Mutating a minibinder against the REDY-like protein HapK

This site on HapK, a REDY-like protein from Pseudomonadota, poses a mixed chemical problem. Glycines, alanines and other nonpolar residues lie beside a helical stretch rich in arginine, so a binder faces both a surface that sheds water readily and charges that are costly to bury. Nothing here comes from measurement: structures and outcomes alike are computed predictions.

Target sequence: MARQVLLLTYTPRSDVDLDAYHSWLREVDNPFFNGRPAVHRYVNYRVTGAVLGSERFTHFDLLEIEGSGGAGAVFGDPEIARFARDWVRLWGADPDPDSPDQSVNYHVLECEAVAWPVR

Starting binder sequence: SKPATEEEKGLLFYLININAVPYERNGGKFGKSSKKVVKKAMKVLNLSEEEAEALLKKQFEEIIEEDKKQ

This is the structural model for those sequences.
């Protein structure tokens, strides 16, 4: 069975202190998810530039699901849901002027491995 | 109509919870993001649009109120 991975892409609000946000990722966010039984591995990434193409978001996370529980069982966790609301309140992207209830560039994408190295 | 899986229910739970914040920011009104969650609730829970909207409004308001207590 291929391990399920969640790709989380996002851009914090433009007025966010990035040093503060990155400290929060290291001290709060990363330990929180890596401490959960359903999470095999969780890594936060900052996009540092585009070698080719254009940047669509400034950050992404890879969250590997432990076992066969599926992403839905993980997202049914009230603590994860509350944590996600805290992120939107503290760090979420600027409101879209045409749709003020929308957190711009916050996506959670379900992924599966298509190919895996043999070594 | 097929019964919703536990995975589908869990994802709907997550979507409802995270969209309580945009709902709150929009003065307690559905916006673009919240309306997408309404459509998802209709499918997953086999509800009419009116039923799904009523459910989400109630749940958003409960979530917002609970967050104020903490």
């Amino acid at each position: 069975m291929a391990r399920q991975v969640l790709l989380l892409t996002y851009t914090p609000r433009s007025d966010v202190d990035l040093d503060a946000y990155h400290s929060w990722l290291r001290e709060v966010d990363n330990p929180f998810f890596n401490g959960r039984p359903a999470v095999h591995r969780y890594v936060n990434y900052r996009v540092t530039g585009a070698v080719l193409g254009s940047e669509r978001f400034t950050h992404f996370d890879l969250l590997e699901i432990e076992g066969s529980g599926g992403a839905g069982a993980v997202f049914g966790d009230p603590e994860i849901a509350r944590f996600a609301r805290d992120w939107v309140r503290l760090w979420g992207a600027d409101p879209d002027p045409d749709s003020p209830d929308q957190s711009v560039n916050y996506h959670v994408l379900e992924c599966e491995a298509v190919a895996w190295p043999v070594r | 109509s097929k019964p919703a899986t536990e995975e589908e229910k869990g994802l709907l739970f997550y979507l409802i919870n995270i969209n309580a914040v945009p709902y709150e920011r929009n003065g307690g009104k559905f916006g673009k993001s919240s309306k997408k969650v309404v459509k998802k609730a209709m499918k997953v829970l086999n509800l009419s649009e009116e039923e799904a909207e009523a459910l989400l409004k109630k749940q958003f308001e409960e979530i917002i109120e609970e967050d104020k207590k903490q």

The 70-residue binder meets HapK mainly through helix 1, with further contacts from helix 3 and the region around the start of helix 2. Each trial mutates the best design so far, initially the starting sequence.

Trial 1. Relative to the starting design, R25P is predicted to bind far worse. In helix 1, binder R25 rests against target V88 and hydrogen-bonds to its backbone. The variant cannot be placed reliably on HapK. Proline lacks a backbone NH, so it may distort the helix as well as removing these contacts.

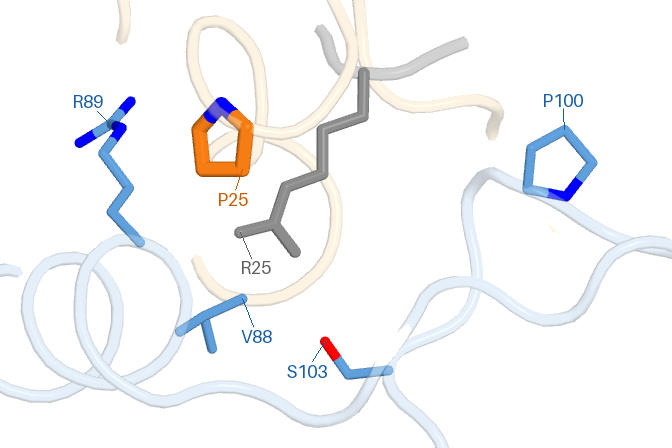
R25P, laid onto the earlier design's pose near target V88, R89, P100 and S103, with the old side chain gray, the new one orange and target residues blue. Throughout, dashed lines are the polar contacts of just the one model drawn; only those that persist from model to model count as bonds in the text.

Trial 2. With R25I in place, the binder is predicted to bind about as well as before. Isoleucine gives up the V88 contacts and only grazes target A93, D94 and P95. It also removes a positive charge near target R13, which may compensate. This suggests that proline's harm goes beyond the loss of arginine. R25 stays.

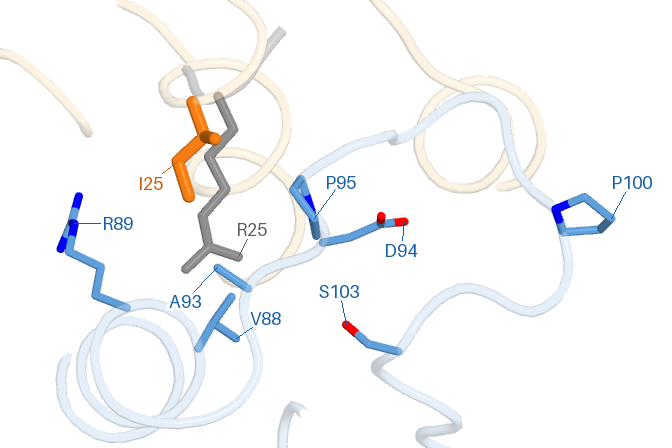
R25I beside target V88, A93, D94 and P95.

Trial 3. The computed binding call for F13L is no real change. Binder F13, in helix 1, lies over target G76 and P78, while leucine keeps only the P78 contact. A branched hydrocarbon seems an adequate substitute for the ring, but brings no advantage, so F13 stays.

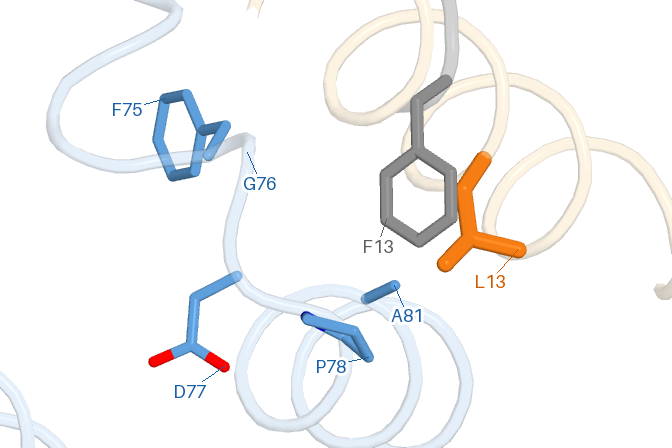
F13L near target G76, P78 and A81.

Trial 4. Within the binder, A20W decreases predicted affinity. Binder A20, in helix 1, just brushes target R85. Tryptophan leans on R85 and R89 and hydrogen-bonds to the R85 backbone, but the binder shifts, separating its F13 from target G76 and its V21 from R85. The bulk appears to disturb more than it adds.

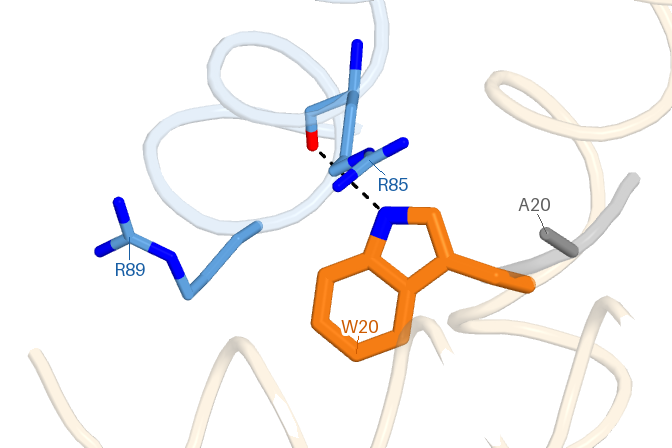
A20W beside target R85 and R89.

Trial 5. The expected outcome of Y14F is no real change in binding. Binder Y14, in helix 1, contacts target F75 and A84 and hydrogen-bonds to Y106. Phenylalanine loses that bond, keeps the nonpolar contacts and adds target A81. The trade appears even, and Y14 is retained.

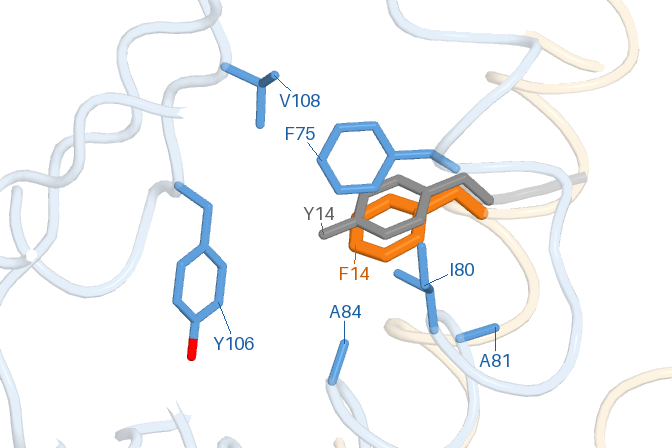
Y14F among target F75, A81, A84 and Y106.

Trial 6. Relative to the best design so far, F13M is predicted to bind worse. Where the ring covers target G76 and P78, methionine finds no lasting contact, and the binder shifts. Since leucine is tolerated here, the problem may be methionine's flexible, unbranched shape.

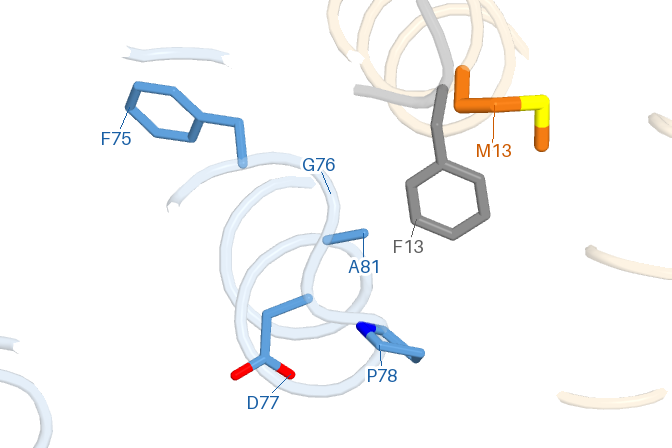
F13M near target G76, P78 and A81.

Trial 7. With D67S in place, modelled binding is far worse. Binder D67, in helix 3, forms salt bridges with target R82, R85 and R89, whereas neutral serine scarcely reaches R85. The bridge from binder E24 to R89 also disappears. Depriving this arginine cluster of its negative partners is the likely cost.

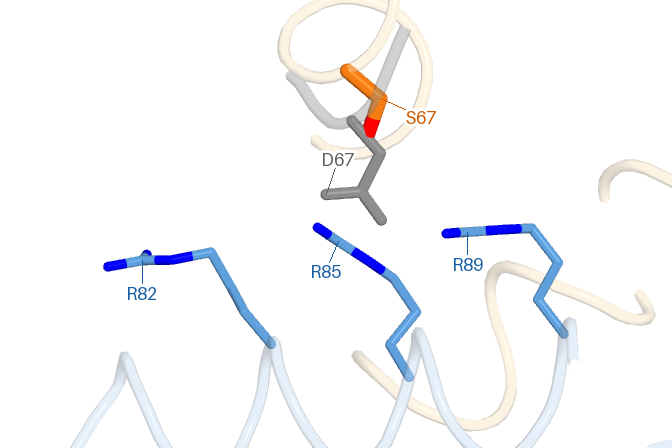
D67S facing target R82, R85 and R89.

Trial 8. The predicted binding call for A20L is a large loss. Leucine meets target R85 more fully than alanine does, but binder V21 loses R85 and binder F13 loses target G76. As with tryptophan, a larger residue seems to displace its neighbours' contacts.

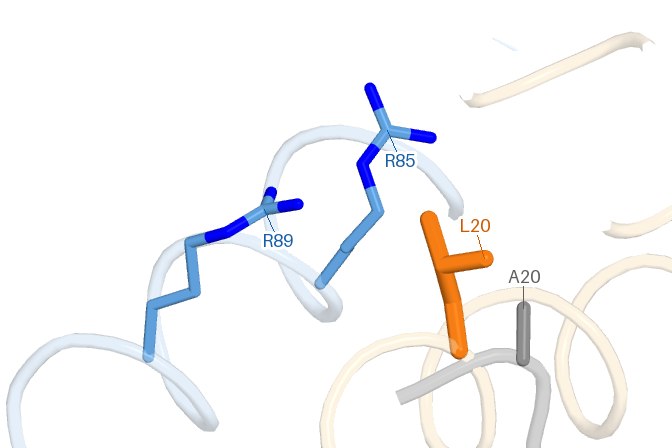
A20L beside target R85 and R89.

Trial 9. Within the binder, A20Y sharply decreases expected affinity. Tyrosine lies against target R85, which also gains a salt bridge from binder E66. However, binder V21 parts from R85 and R89, and F13 again leaves target G76. Aromatic or aliphatic, bulk at position 20 appears to crowd the interface.

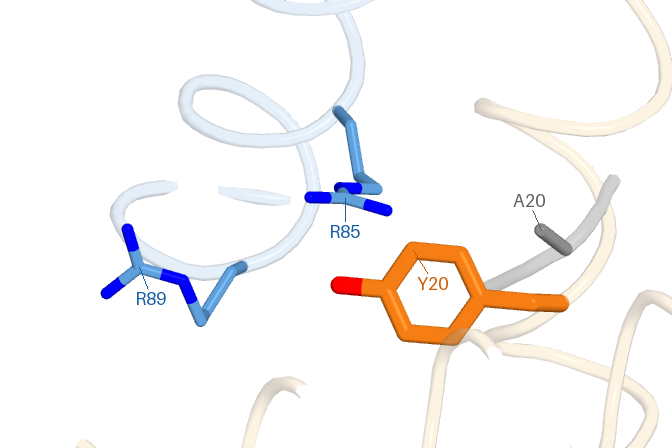
A20Y beside target R85 and R89.

Trial 10. The predicted outcome of G10K is a gain in binding. Binder G10, in helix 1, only skims target G72, F75 and G76; lysine settles against G72 and G76. Binder E7 gains contact with target G70 and hydrogen bonds to the backbone of A71 and G72, although binder L11 loses F75. Lysine's hydrocarbon stem may fill space over the target's glycines, and replacing glycine may also steady the binder's helix. G10K is carried forward.

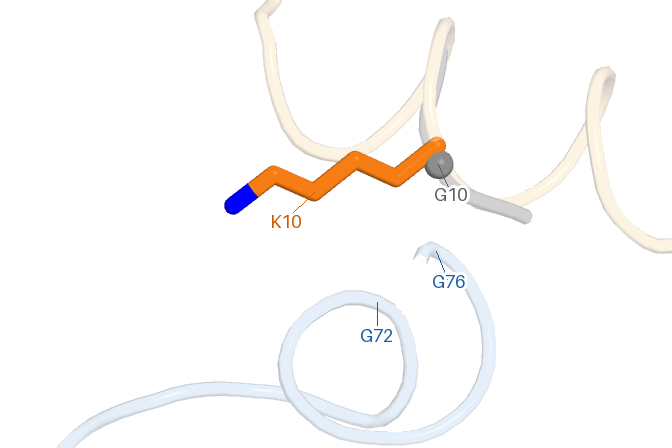
G10K next to target G72 and G76.

Trial 11. Relative to the best design so far, now containing K10, D67Y is expected to bind far worse. In this design, binder D67 forms salt bridges with target R85 and R89. Tyrosine still touches both but has no charge to offer, suggesting that contact alone cannot replace ion pairing.

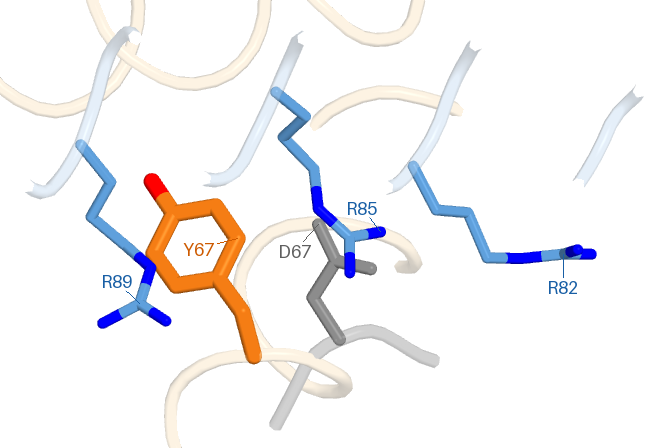
D67Y facing target R82, R85 and R89.

Trial 12. With F30N in place, the binder is expected to bind worse. Binder F30 sits in the loop after helix 1 and makes glancing contact with target D101; asparagine has no persistent target partner, and binder K32 loses target S99. These small differences explain little, though the ring might help shape the loop.

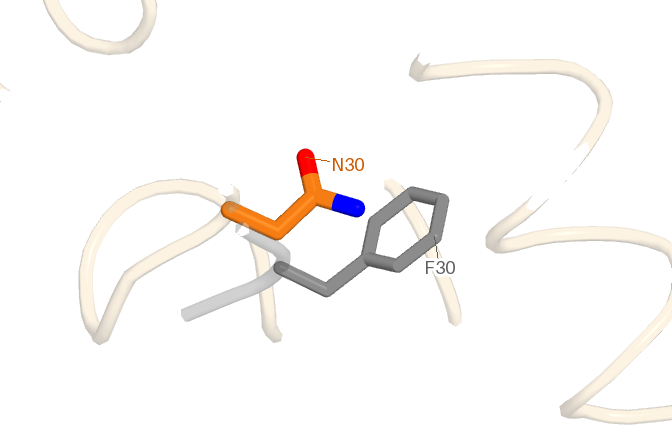
F30N, with no target residue close enough to be drawn.

Trial 13. The computed binding call for Y14L is a large loss. Binder Y14 now spans target F75, A81 and A84, while leucine reaches only F75. Binder I18 also loses target V88. A broad ring probably covers the space above the small alanines in a way leucine cannot.

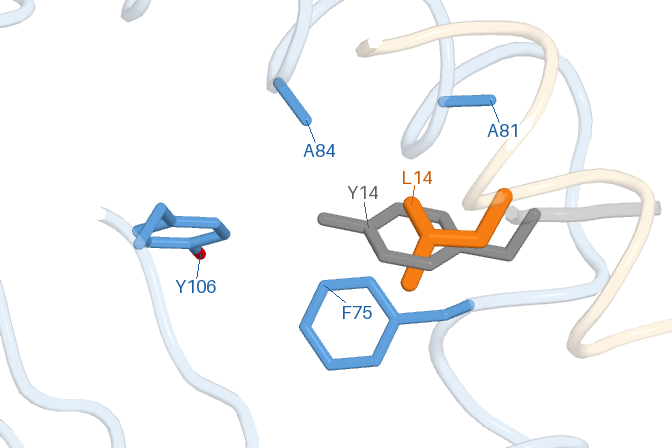
Y14L among target F75, A81, A84 and Y106.

Trial 14. Within the binder, F13Y lowers predicted affinity. Both rings rest on target G76 and P78, so the contacts do not explain the difference. One possibility is that the added hydroxyl loses access to water without gaining a partner.

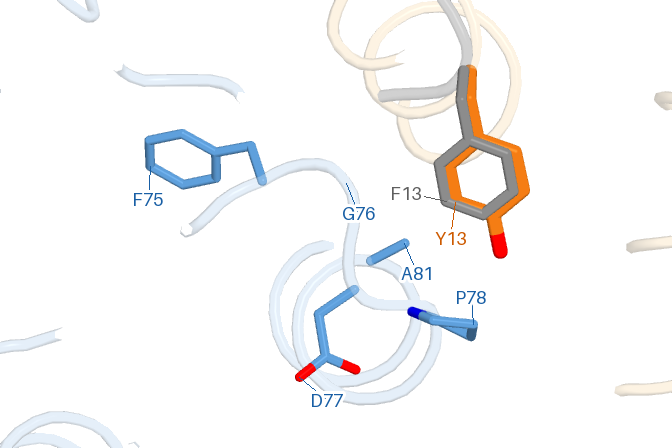
F13Y near target G76, P78 and A81.

Trial 15. The modelled outcome of Y14F, this time alongside K10, is a gain in binding. Either ring contacts target F75, A81 and A84, and binder S33 gains a hydrogen bond to target S103. Unlike in trial 5, the tyrosine has no bond to target Y106 to lose, so removing an unpaired hydroxyl from a nonpolar patch may now pay off. A neutral mutation can be worth retesting once its surroundings change. Y14F is carried forward with G10K.

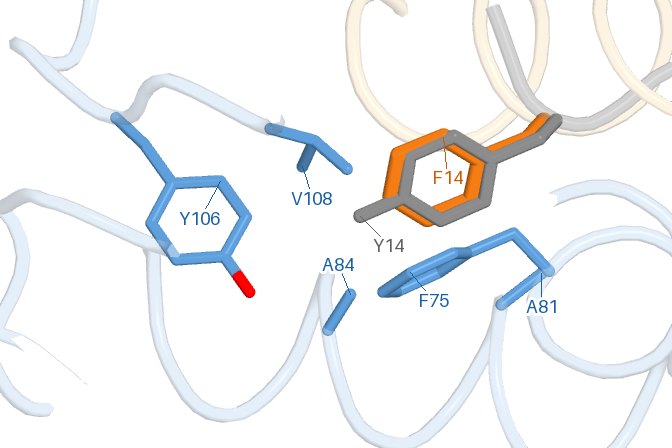
Y14F among target F75, A81, A84, Y106 and V108.

Trial 16. Relative to the best design so far, V37L is predicted to bind worse. Neither side chain, in helix 2, makes sustained contact with HapK. Yet binder F13 loses target G76 and P78, and binder I18 loses V88, while R25 gains a bond to the target's R89 backbone. Leucine may act indirectly by altering the binder's internal packing.

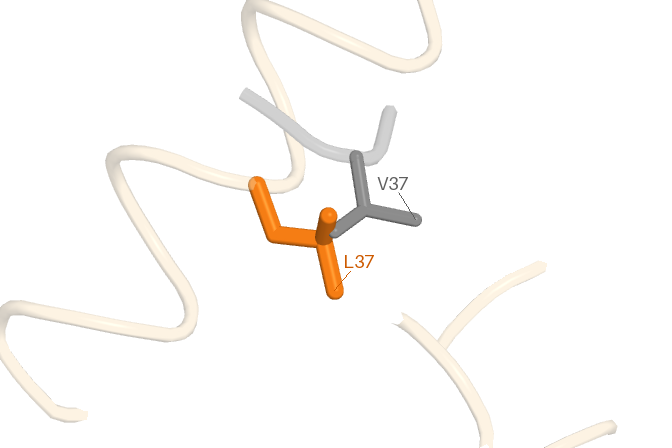
V37L, with no target residue near enough to be shown.

Trial 17. With D67E in place, predicted binding is far worse. Glutamate keeps the salt bridges to target R85 and R89, while the bond from binder S33 to target S103 disappears. The contacts do not account for so large a loss. The extra methylene may impose poorer geometry, and charge alone is apparently insufficient.

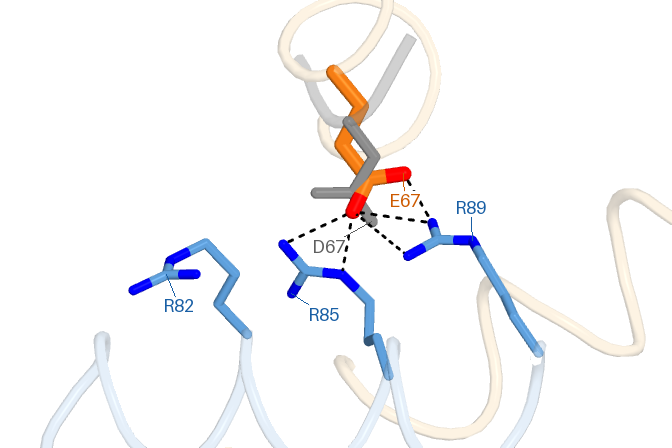
D67E facing target R82, R85 and R89.

Trial 18. The predicted binding call for E7Q is a loss. Binder E7, in helix 1, touches target G70 and hydrogen-bonds to the backbone of A71 and G72, but lies near negatively charged E110. Glutamine bonds to E110 and G72, giving up G70 and A71. A carboxylate suits the backbone NH groups at the start of a helix, which may outweigh the repulsion.

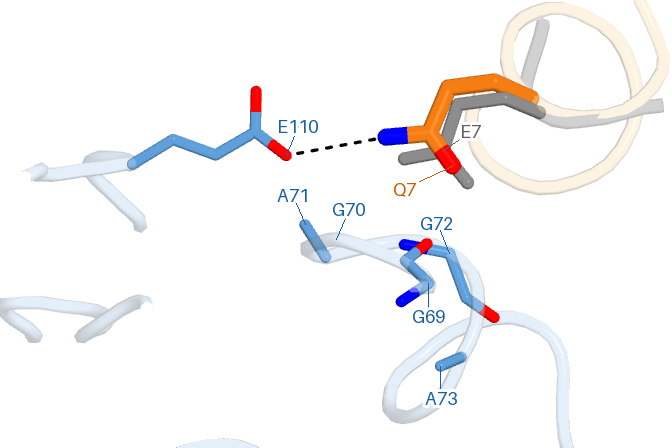
E7Q near target G70, A71, G72 and E110.

Trial 19. Within the binder, E24Y decreases computed affinity. Binder E24, in helix 1, forms a salt bridge with target R89, whereas tyrosine finds no stable hold on HapK. The missing ion pair is the simplest explanation.

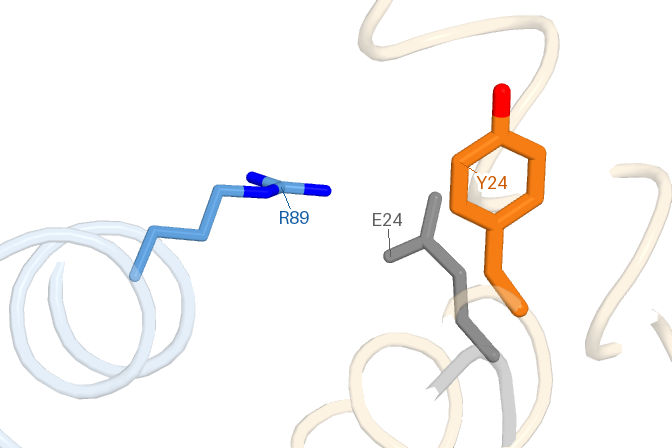
E24Y beside target R89.

The best design overall is G10K+Y14F. Its interface is modelled with confidence, and it is predicted to bind better than the starting design.

Final binder sequence: SKPATEEEKKLLFFLININAVPYERNGGKFGKSSKKVVKKAMKVLNLSEEEAEALLKKQFEEIIEEDKKQ

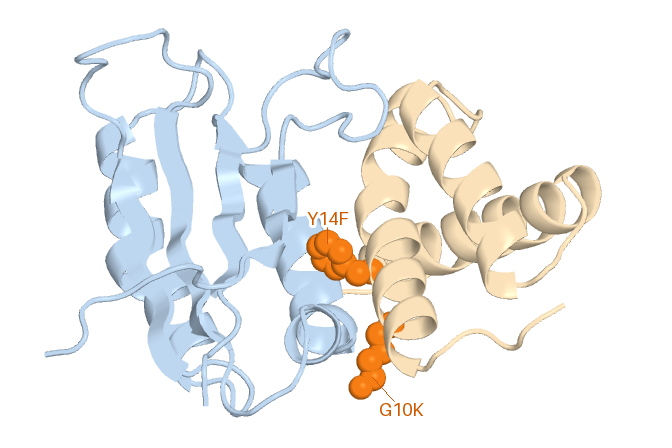
The whole final complex, with HapK pale blue, the binder pale orange and the side chains changed by G10K+Y14F as orange spheres.

Against HapK, the predictions favor a helix that fits closely over the nonpolar surface. Binder position 14 prefers an aromatic ring across target F75, A81 and A84, with phenylalanine ahead of tyrosine once K10 is present. Lysine at position 10 covers target G72 and G76 better than glycine does. Position 13, by target P78, suits phenylalanine and tolerates leucine in the starting design, but fares worse with methionine or tyrosine. Binder N17, I18 and V21 extend the interface along the target helix, though they are untested.

The predictions also favor well-placed acids: aspartate at binder position 67 for target R85 and R89, glutamate at 24 for R89, and glutamate at 7 for the backbone of A71 and G72. They argue against neutralizing these acids, lengthening D67 to glutamate, replacing A20 with a bulky residue or putting proline at position 25. They also favor keeping binder F30 and V37, where mutations weaken predicted binding despite little or no direct contact with the target.